Nanobody mutations at a phosphatase interface

The target was a phosphatase.

Target sequence: MDLRPKTIFCDIDGTLVKHELPWKNVIPNKKLEILDGTIEKFSEWDAKGYYIILVTGRKESLRENTIKQLSEAGIIYDKLVMGIGGGPRVLINDNKPDGEKTAFAINIKRNIGIKGVEI

Starting nanobody, numbered sequentially rather than by an antibody scheme: QVQLVESGGGMVQPGGSLRLSCAASGFIFSNFSMSWVRRAPGKGPEWVSTINKGGDVIYYADSVKGRFTISRDNAKNTLYLQMNSLKPEDTALYYCARGPAIHNSLLGLAHWGQGTQVTVSS

The two are predicted to dock like this:
């Protein structure tokens, strides 16, 4: 069993904050509506030393506004990867020599939050 | 054993500057977000600032924005707080803590240091 801290790739809209229509994401100073469990889970994961990479379809041109929104929401992270595609997101990684899996995916219903997510 | 030791406090006049340091040992410093928290006389703890593992995501309490600068040197296992334009209301015992403590939520904080006293007085 690998006991090293995990790396988490985590969506923003619909997962950590309420999913809005794309045009609303360009509204300056719009406050994010934080979903259930976001702050608690991020605090838990940081306390375990986990690396948090936010991944989002929000266009790169929205980076400054998105960073301001995340700051005001209190969402801490290690990397912010923007402008990715809107389709399914697939993680490809090799198993350990003993066969232990190293790639996992968790799907949740849009806008229910991550309170129930266990990693 | 996790240890955090704050230093650099002292007495300063309003408008002055101080630089606090926090020496970390007993854990892999570069794997954790770090925070500064302060406790003014007769008051509960107040979050001051949080910095991520790499030092490039930084949050401040509104009361200190523009005056305080958090930083870290992962090679030296040291967290810093540069405090400029100090005001009497900044008088407090300043603690270094492991974890994020954003928006006065202390839920993520662990392993507090002993604190270093900052006194801003004429």
């Amino acid at each position: 069993m690998d006991l090293r801290p995990k790396t988490i790739f985590c969506d923003i809209d619909g997962t950590l904050v309420k999913h809005e229509l794309p045009w609303k994401n360009v509204i300056p100073n719009k406050k994010l509506e934080i979903l259930d469990g976001t702050i608690e889970k991020f605090s838990e994961w940081d306390a375990k030393g986990y690396y948090i990479i936010l991944v989002t379809g929000r266009k790169e041109s929205l980076r400054e506004n998105t960073i301001k929104q995340l700051s005001e929401a209190g969402i801490i992270y290690d990397k912010l990867v923007m402008g990715i595609g809107g389709g399914p997101r697939v993680l490809i990684n090799d198993n350990k020599p003993d066969g232990e899996k190293t790639a996992f995916a968790i799907n949740i219903k849009r806008n229910i939050g991550i309170k129930g997510v266990e990693i | 054993q996790v240890q955090l030791v704050e230093s650099g406090g002292g007495m300063v006049q309003p408008g002055g500057s101080l630089r606090l340091s926090c020496a970390a040992s007993g854990f892999i410093f570069s794997n954790f977000s770090m925070s500064w928290v302060r406790r003014a006389p007769g008051k509960g703890p107040e979050w001051v600032s949080t910095i991520n593992k790499g030092g490039d995501v930084i949050y401040y309490a509104d009361s200190v924005k523009g005056r305080f600068t958090i930083s870290r040197d992962n090679a030296k296992n040291t967290l810093y707080l540069q405090m400029n334009s100090l005001k009497p209301e900044d008088t407090a015992l300043y603690y270094c803590a492991r974890g994020p403590a954003i928006h006065n939520s202390l839920l993520g904080l662990a392993h507090w240091g002993q604190g270093t006293q900052v006194t801003v007085s004429s």

All structures and binding outcomes here were computed, not measured.

1. Binding after F32A+I102T was predicted to be about the same. In the binder's CDR1, Phe32 had rested against target Ala47, whereas alanine only grazed target Asp46. In CDR3, Thr102 kept isoleucine's contact with target Gly74, though neighboring His103 lost its hold on target Glu72. Neither hydrophobic side chain seemed essential in this setting, and the starting design remained the running best.

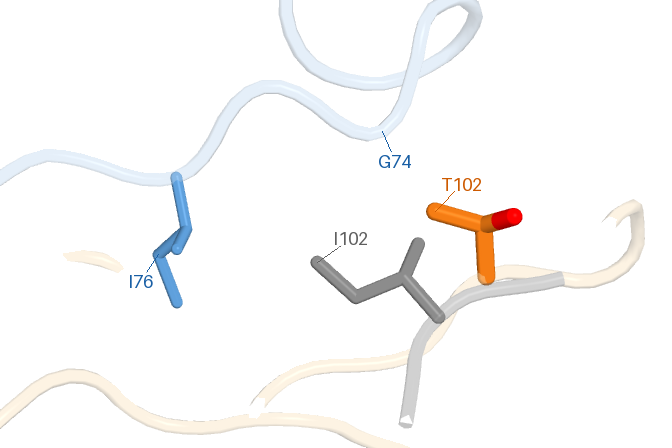
I102T beside target Gly74 and Ile76, with the old side chain gray, the new one orange and target residues blue. In every panel, a dashed line is a polar contact in that particular model; only those that persist from model to model count as bonds in the text.

2. Predicted binding strength for the N52R+H103N variant seemed far lower than for the running best. Binder Asn52, in CDR2, had touched target Ile76 and hydrogen-bonded to the Tyr77 backbone, while binder His103 had bonded to the target backbone at Ser71, Glu72 and Gly74. The variant could not be placed reliably. Arginine may have been too long, or asparagine too short, to preserve those bonds.

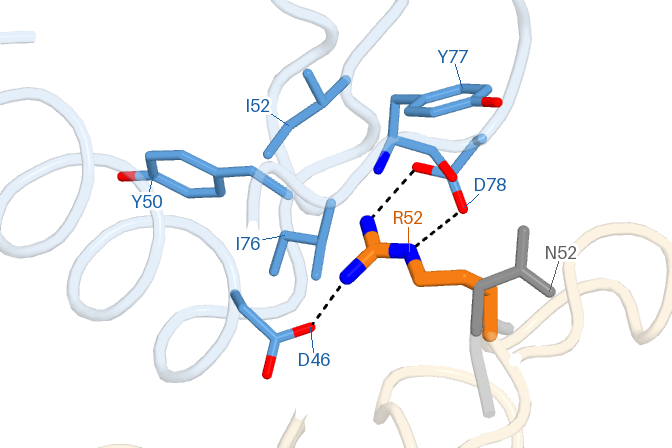
N52R with target Asp46, Ile76, Tyr77 and Asp78.

3. The binder was changed by G99P. What followed for predicted binding was severe impairment. Binder Gly99 had only brushed target Asp46, so lost contacts hardly explained the result, and no dependable complex emerged. Proline restricts the backbone and may have prevented a CDR3 shape that glycine allowed.

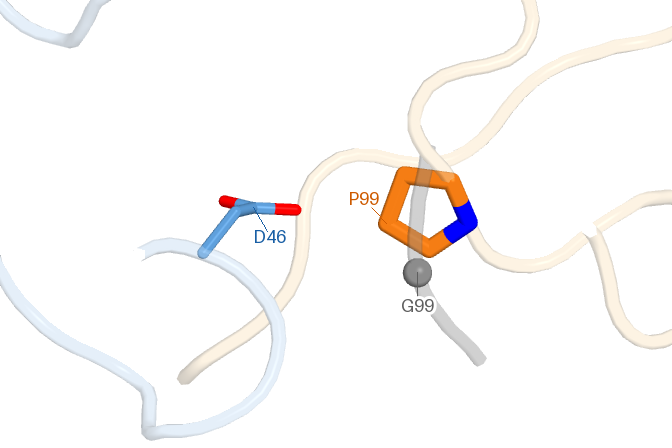
G99P near target Asp46.

4. Binding after I51V+G99D was computed to be much weaker. Binder Ile51 and Gly99 had made only glancing contact with target Ile76 and Asp46, respectively, and the variant's placement was uncertain. As with proline, losing glycine may have disturbed the loop. Repulsion from target Asp46 or an effect of the valine was also possible.

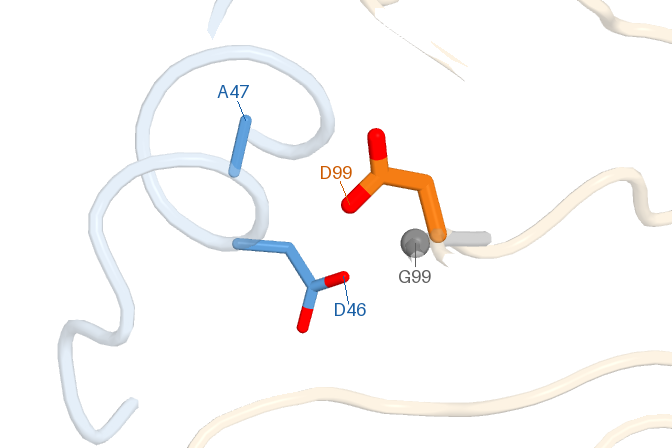
G99D beside target Asp46 and Ala47.

5. Modelled binding strength for the N52W variant fell far below that of the running best. No convincing arrangement replaced asparagine's contacts with target Ile76 and Tyr77. Together with the earlier arginine, this single mutation suggested that the site suited a small polar side chain able to reach the target backbone.

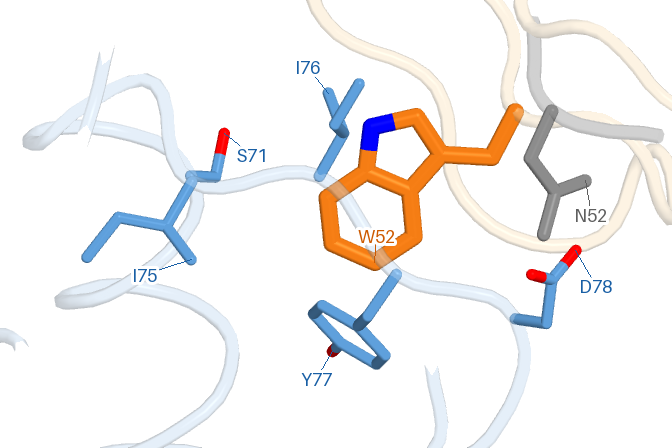
N52W with target Ile75, Ile76, Tyr77 and Asp78.

6. The binder received D56R+H103F, and predicted binding dropped sharply. Binder Asp56 had scarcely reached target Asp78, and without a trustworthy structure there was no evidence that arginine paired with that acid. Phenylalanine could not reproduce histidine's side-chain hydrogen bonds to the target backbone, a plausible cost, although either mutation could have been responsible.

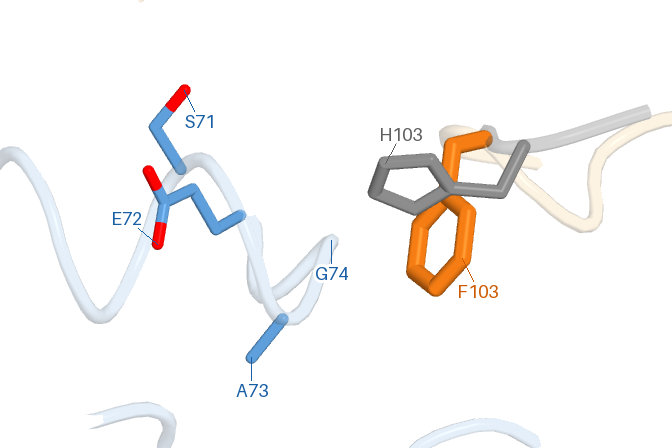
H103F beside target Ser71, Glu72, Ala73 and Gly74.

7. Binding after S33F+K53Y was expected to be far weaker. Binder Ser33 had hydrogen-bonded to target Asp46, and binder Lys53 had formed salt bridges with target Asp46 and Asp78. The new contacts could not be assigned, but bulky, uncharged rings probably matched this acidic patch poorly.

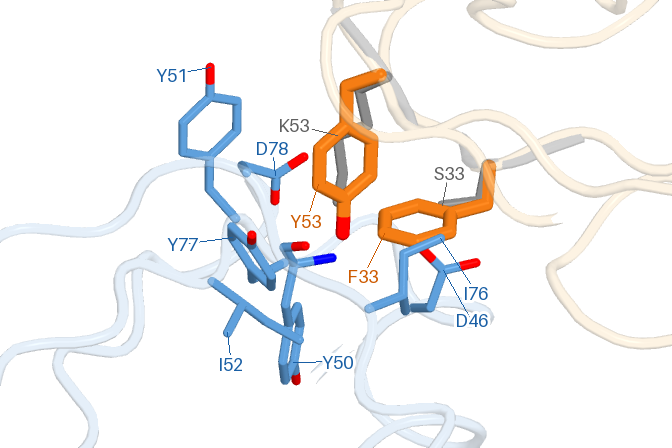
S33F+K53Y laid onto the earlier design's pose, with target Asp46, Tyr50, Tyr51 and Asp78.

8. Predicted binding strength for the V57D+Y59V variant was much lower than for the running best. Binder Val57 had leaned on target Tyr77, while binder Tyr59 had covered target Ser71 and Gly74 through Ile76, bonding to the Ile75 backbone. No clear binding mode remained. Adding charge and removing the ring may both have undermined this packing.

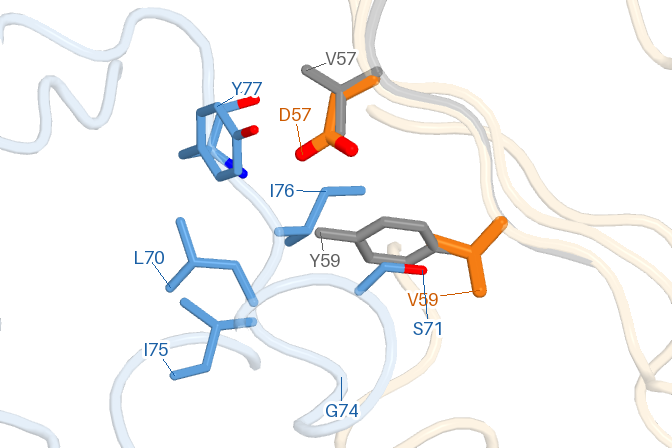
V57D+Y59V laid onto the earlier design's pose, with target Ser71 and Gly74 through Tyr77.

9. The binder was changed by V57E+I102Y. A large loss of predicted binding followed. The original side chains had met target Tyr77 and Gly74, respectively, but their replacements could not be located with confidence. An acid at binder position 57 may again have been costly to bury, or tyrosine may have crowded the target loop.

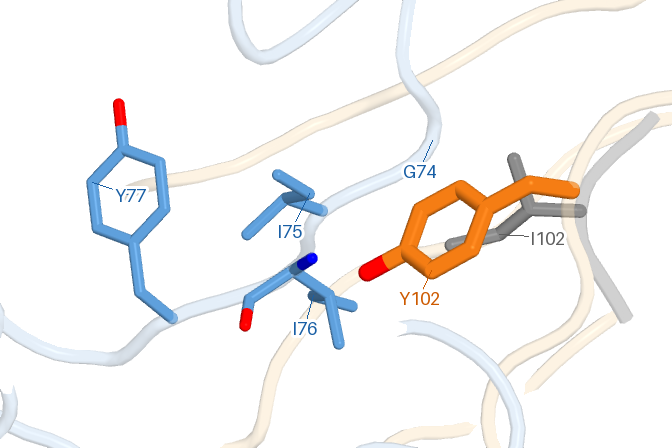
I102Y laid onto the earlier design's pose, with target Gly74 through Tyr77.

10. Binding after S33W was predicted to be much weaker. The mutation removed the small hydroxyl side chain that had bonded to target Asp46, and the complex became uncertain. As with phenylalanine here, excess bulk was a likely cause.

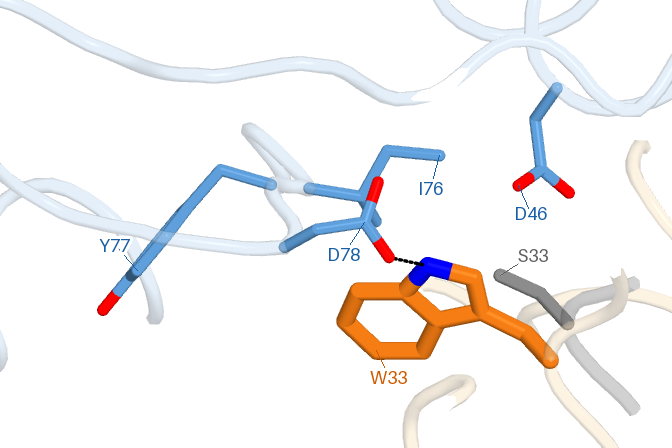
S33W with target Asp46, Ile76, Tyr77 and Asp78.

11. Computed binding strength for the S33T variant seemed higher than for the running best. Threonine kept the hydrogen bond to target Asp46 and also engaged it through its own backbone. Binder Thr50 gained packing against target Ile76, while binder His103 lost packing against target Glu72. The added methyl group perhaps improved the fit without sacrificing the hydroxyl. S33T was carried forward.

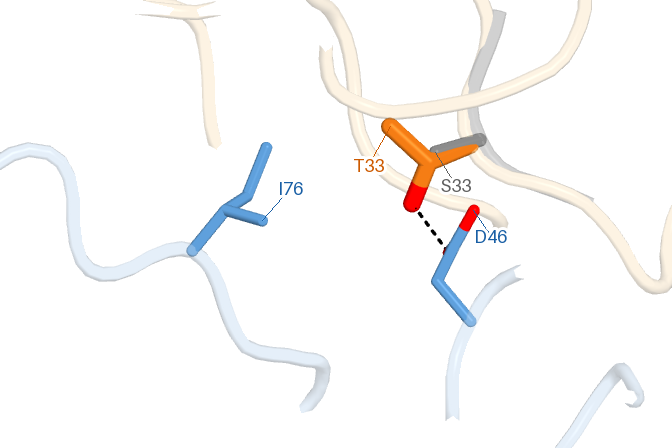
S33T beside target Asp46 and Ile76.

12. The binder was changed by F32H+L107R, and predicted binding improved. In the running best, binder Phe32 had lain against target Gly49; histidine instead touched target Ala47 and hydrogen-bonded to the Asp46 backbone. Binder Leu107 had lacked a steady partner, whereas arginine formed a salt bridge with target Glu40. Binder Ile102 also gained contact with target Ile39, and the binder's Gly108 backbone bonded to target Ser43. A broader grip on this target helix probably helped, though the mutations' contributions could not be separated. Both were kept.

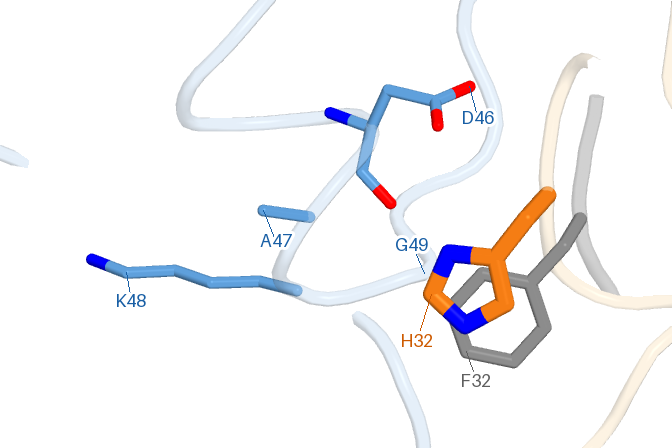
F32H with target Asp46, Ala47, Lys48 and Gly49.

13. Binding after Y59A+I102L was modelled as weaker. Alanine lost tyrosine's broad packing and its bond to the target Ile75 backbone, only skimming Ser71 and Ile76. Binder Ile102 had contacted target Ile39, Phe42, Gly74 and Ile75, but leucine retained just Gly74, suggesting that branching mattered as well as hydrophobicity. Binder Thr33 and Asn52 also lost their packing against target Ile76. Neither mutation was kept.

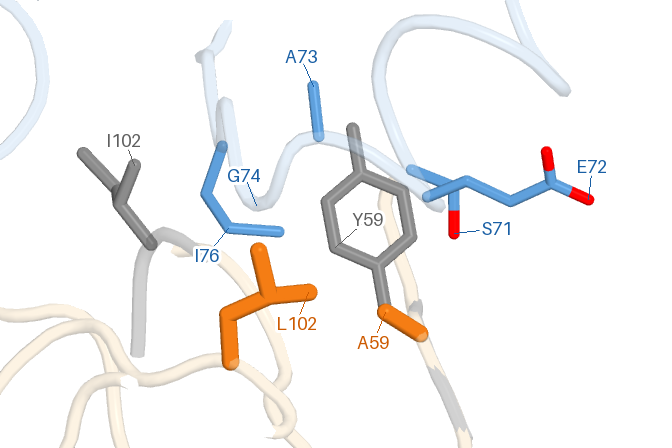
Y59A+I102L with target Ser71, Gly74 and Ile76, the old binder laid onto the new pose.

14. Predicted binding strength for the T50Y+V57I variant was far below that of the running best. Binder Thr50 and Val57 had both rested on target Ile76, with the valine also reaching target Tyr77. Both replacements were larger and may have overfilled this region, but no reliable structure was available to show it.

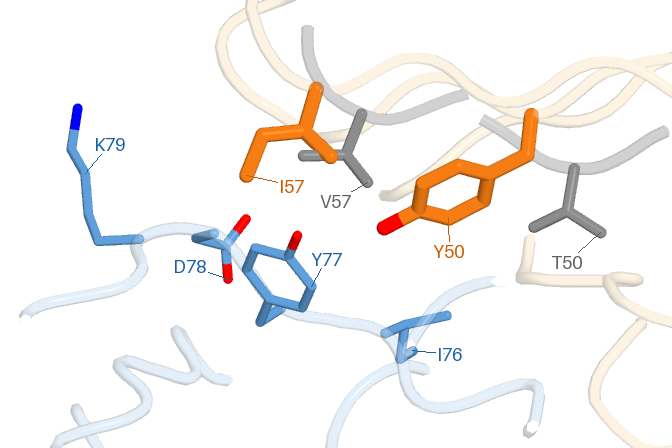
T50Y+V57I with target Ile76, Tyr77, Asp78 and Lys79.

15. The binder received K53R+H103R. What followed was stronger predicted binding. Binder Arg53 gave up lysine's salt bridge to target Asp46, kept the contacts with target Tyr50, Tyr51 and Asp78, and added a bond to the Gly49 backbone. Binder His103 had by now been touching target Ile34 and pairing backbone to backbone with Ala73. Arginine preserved both interactions, adding packing against target Ala73, a salt bridge with Glu72 and bonds to the Leu32 and Glu72 backbones. Arginine's reach and hydrogen-bond donors plausibly helped at either site, and both mutations were carried forward.

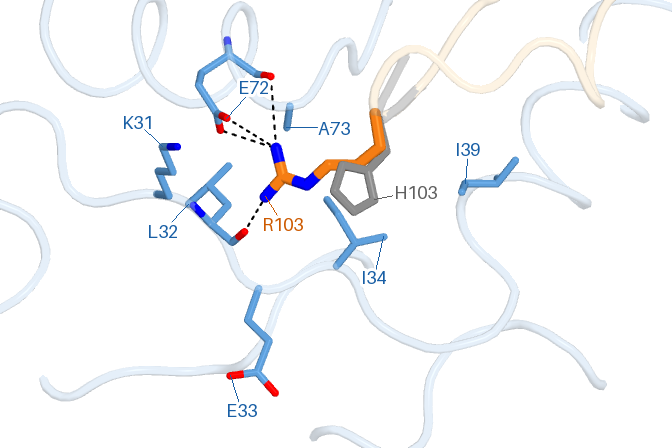
H103R with target Leu32, Ile34, Glu72 and Ala73.

16. Binding after T33A+I102M was predicted to be weaker. Alanine kept its backbone bond to target Asp46 but lost threonine's side-chain bond and its contact with target Ile76. Methionine touched only target Gly74, whereas isoleucine had nestled against target Thr38, Ile39, Phe42 and Ile75. Binder Pro100 traded target Ser43 for Ile76, and binder Arg103 and Gly108 lost hydrogen bonds to target Glu72 and Ser43, respectively, suggesting that CDR3 had shifted. The running best stood.

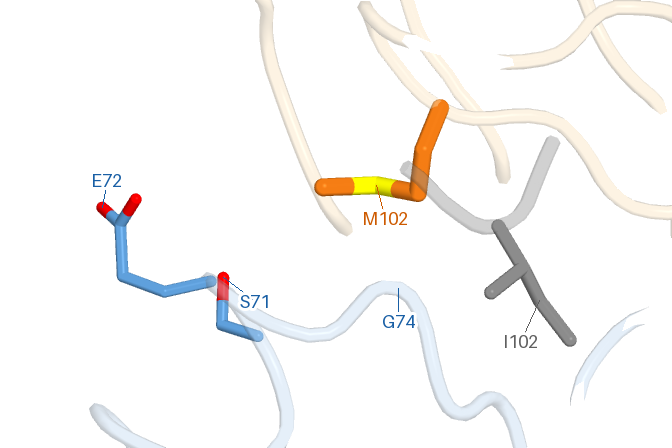
I102M with target Ser71, Glu72 and Gly74, the old binder laid onto the new pose.

17. Computed binding strength for the T33S+R103H variant seemed lower than for the running best. Serine kept the bonds to target Asp46 but lost target Ile76, pointing to a packing role for threonine's methyl group. Histidine still met target Ile34 and the Ala73 backbone, but not Leu32 or Glu72. Binder Ile102 also lost target Thr38, and binder Gly108 its bond to target Ser43, while binder Pro100 gained target Ile76. Neither reversion was kept.

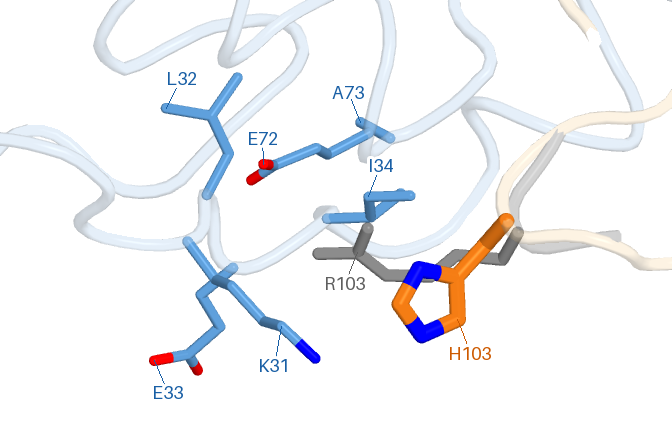
R103H with target Leu32, Ile34, Glu72 and Ala73.

18. The binder was changed by T33K+V57Q, and predicted binding was heavily impaired. Binder Thr33 had engaged target Asp46 and Ile76, and binder Val57 had packed against target Ile76 and Tyr77. The variant found no credible placement. Lysine may have been too long despite its complementary charge, or glutamine too polar for valine's site.

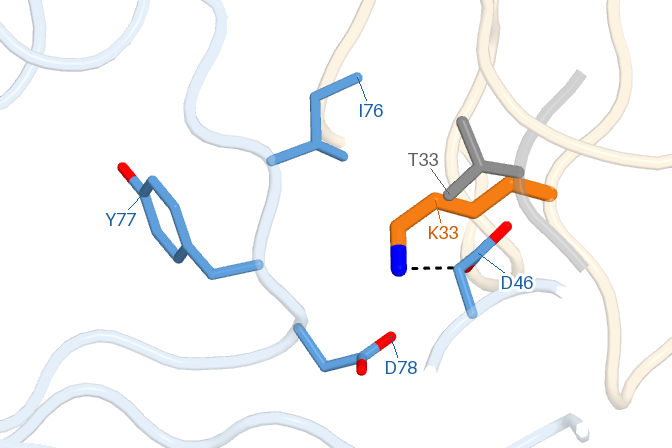
T33K with target Asp46, Ile76, Tyr77 and Asp78.

The best design overall was variant 15, carrying F32H+S33T+K53R+H103R+L107R. It had a confidently modelled interface and was predicted to bind far better than the start.

Final sequence: QVQLVESGGGMVQPGGSLRLSCAASGFIFSNHTMSWVRRAPGKGPEWVSTINRGGDVIYYADSVKGRFTISRDNAKNTLYLQMNSLKPEDTALYYCARGPAIRNSLRGLAHWGQGTQVTVSS

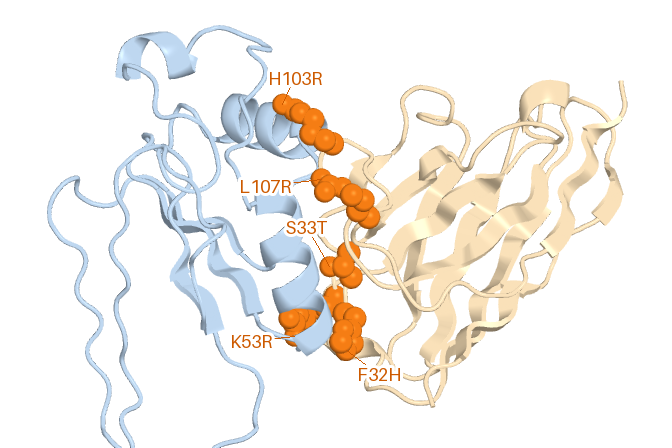
The final complex, with the target pale blue, the binder pale orange and side chains that differ from the start as orange spheres.

The predictions favored a compact center around target Asp46 and Ile76: threonine at binder position 33, offering both a hydroxyl and a methyl group, alongside small polar Asn52, nonpolar Val57 and aromatic Tyr59. In CDR3, binder Pro100 rested on the target helix, and beta-branched Ile102 reached target Ile39 and Phe42 in the later designs.

Around that center, they favored hydrogen-bond donors and positive charge. Binder His32 met the target backbone, while binder Arg53, Arg103 and Arg107 paired with target Asp78, Glu72 and Glu40, respectively. These mutations arrived in pairs, so their individual value remained unresolved.

The clearest things to avoid were bulk at binder positions 33 and 52 and proline in place of Gly99. On the less direct evidence of paired mutations, the predictions also disfavored shrinking binder Tyr59, enlarging Thr50, making Val57 polar or acidic, putting phenylalanine at 103 or tyrosine at 53, and replacing Ile102 once it had reached the helix.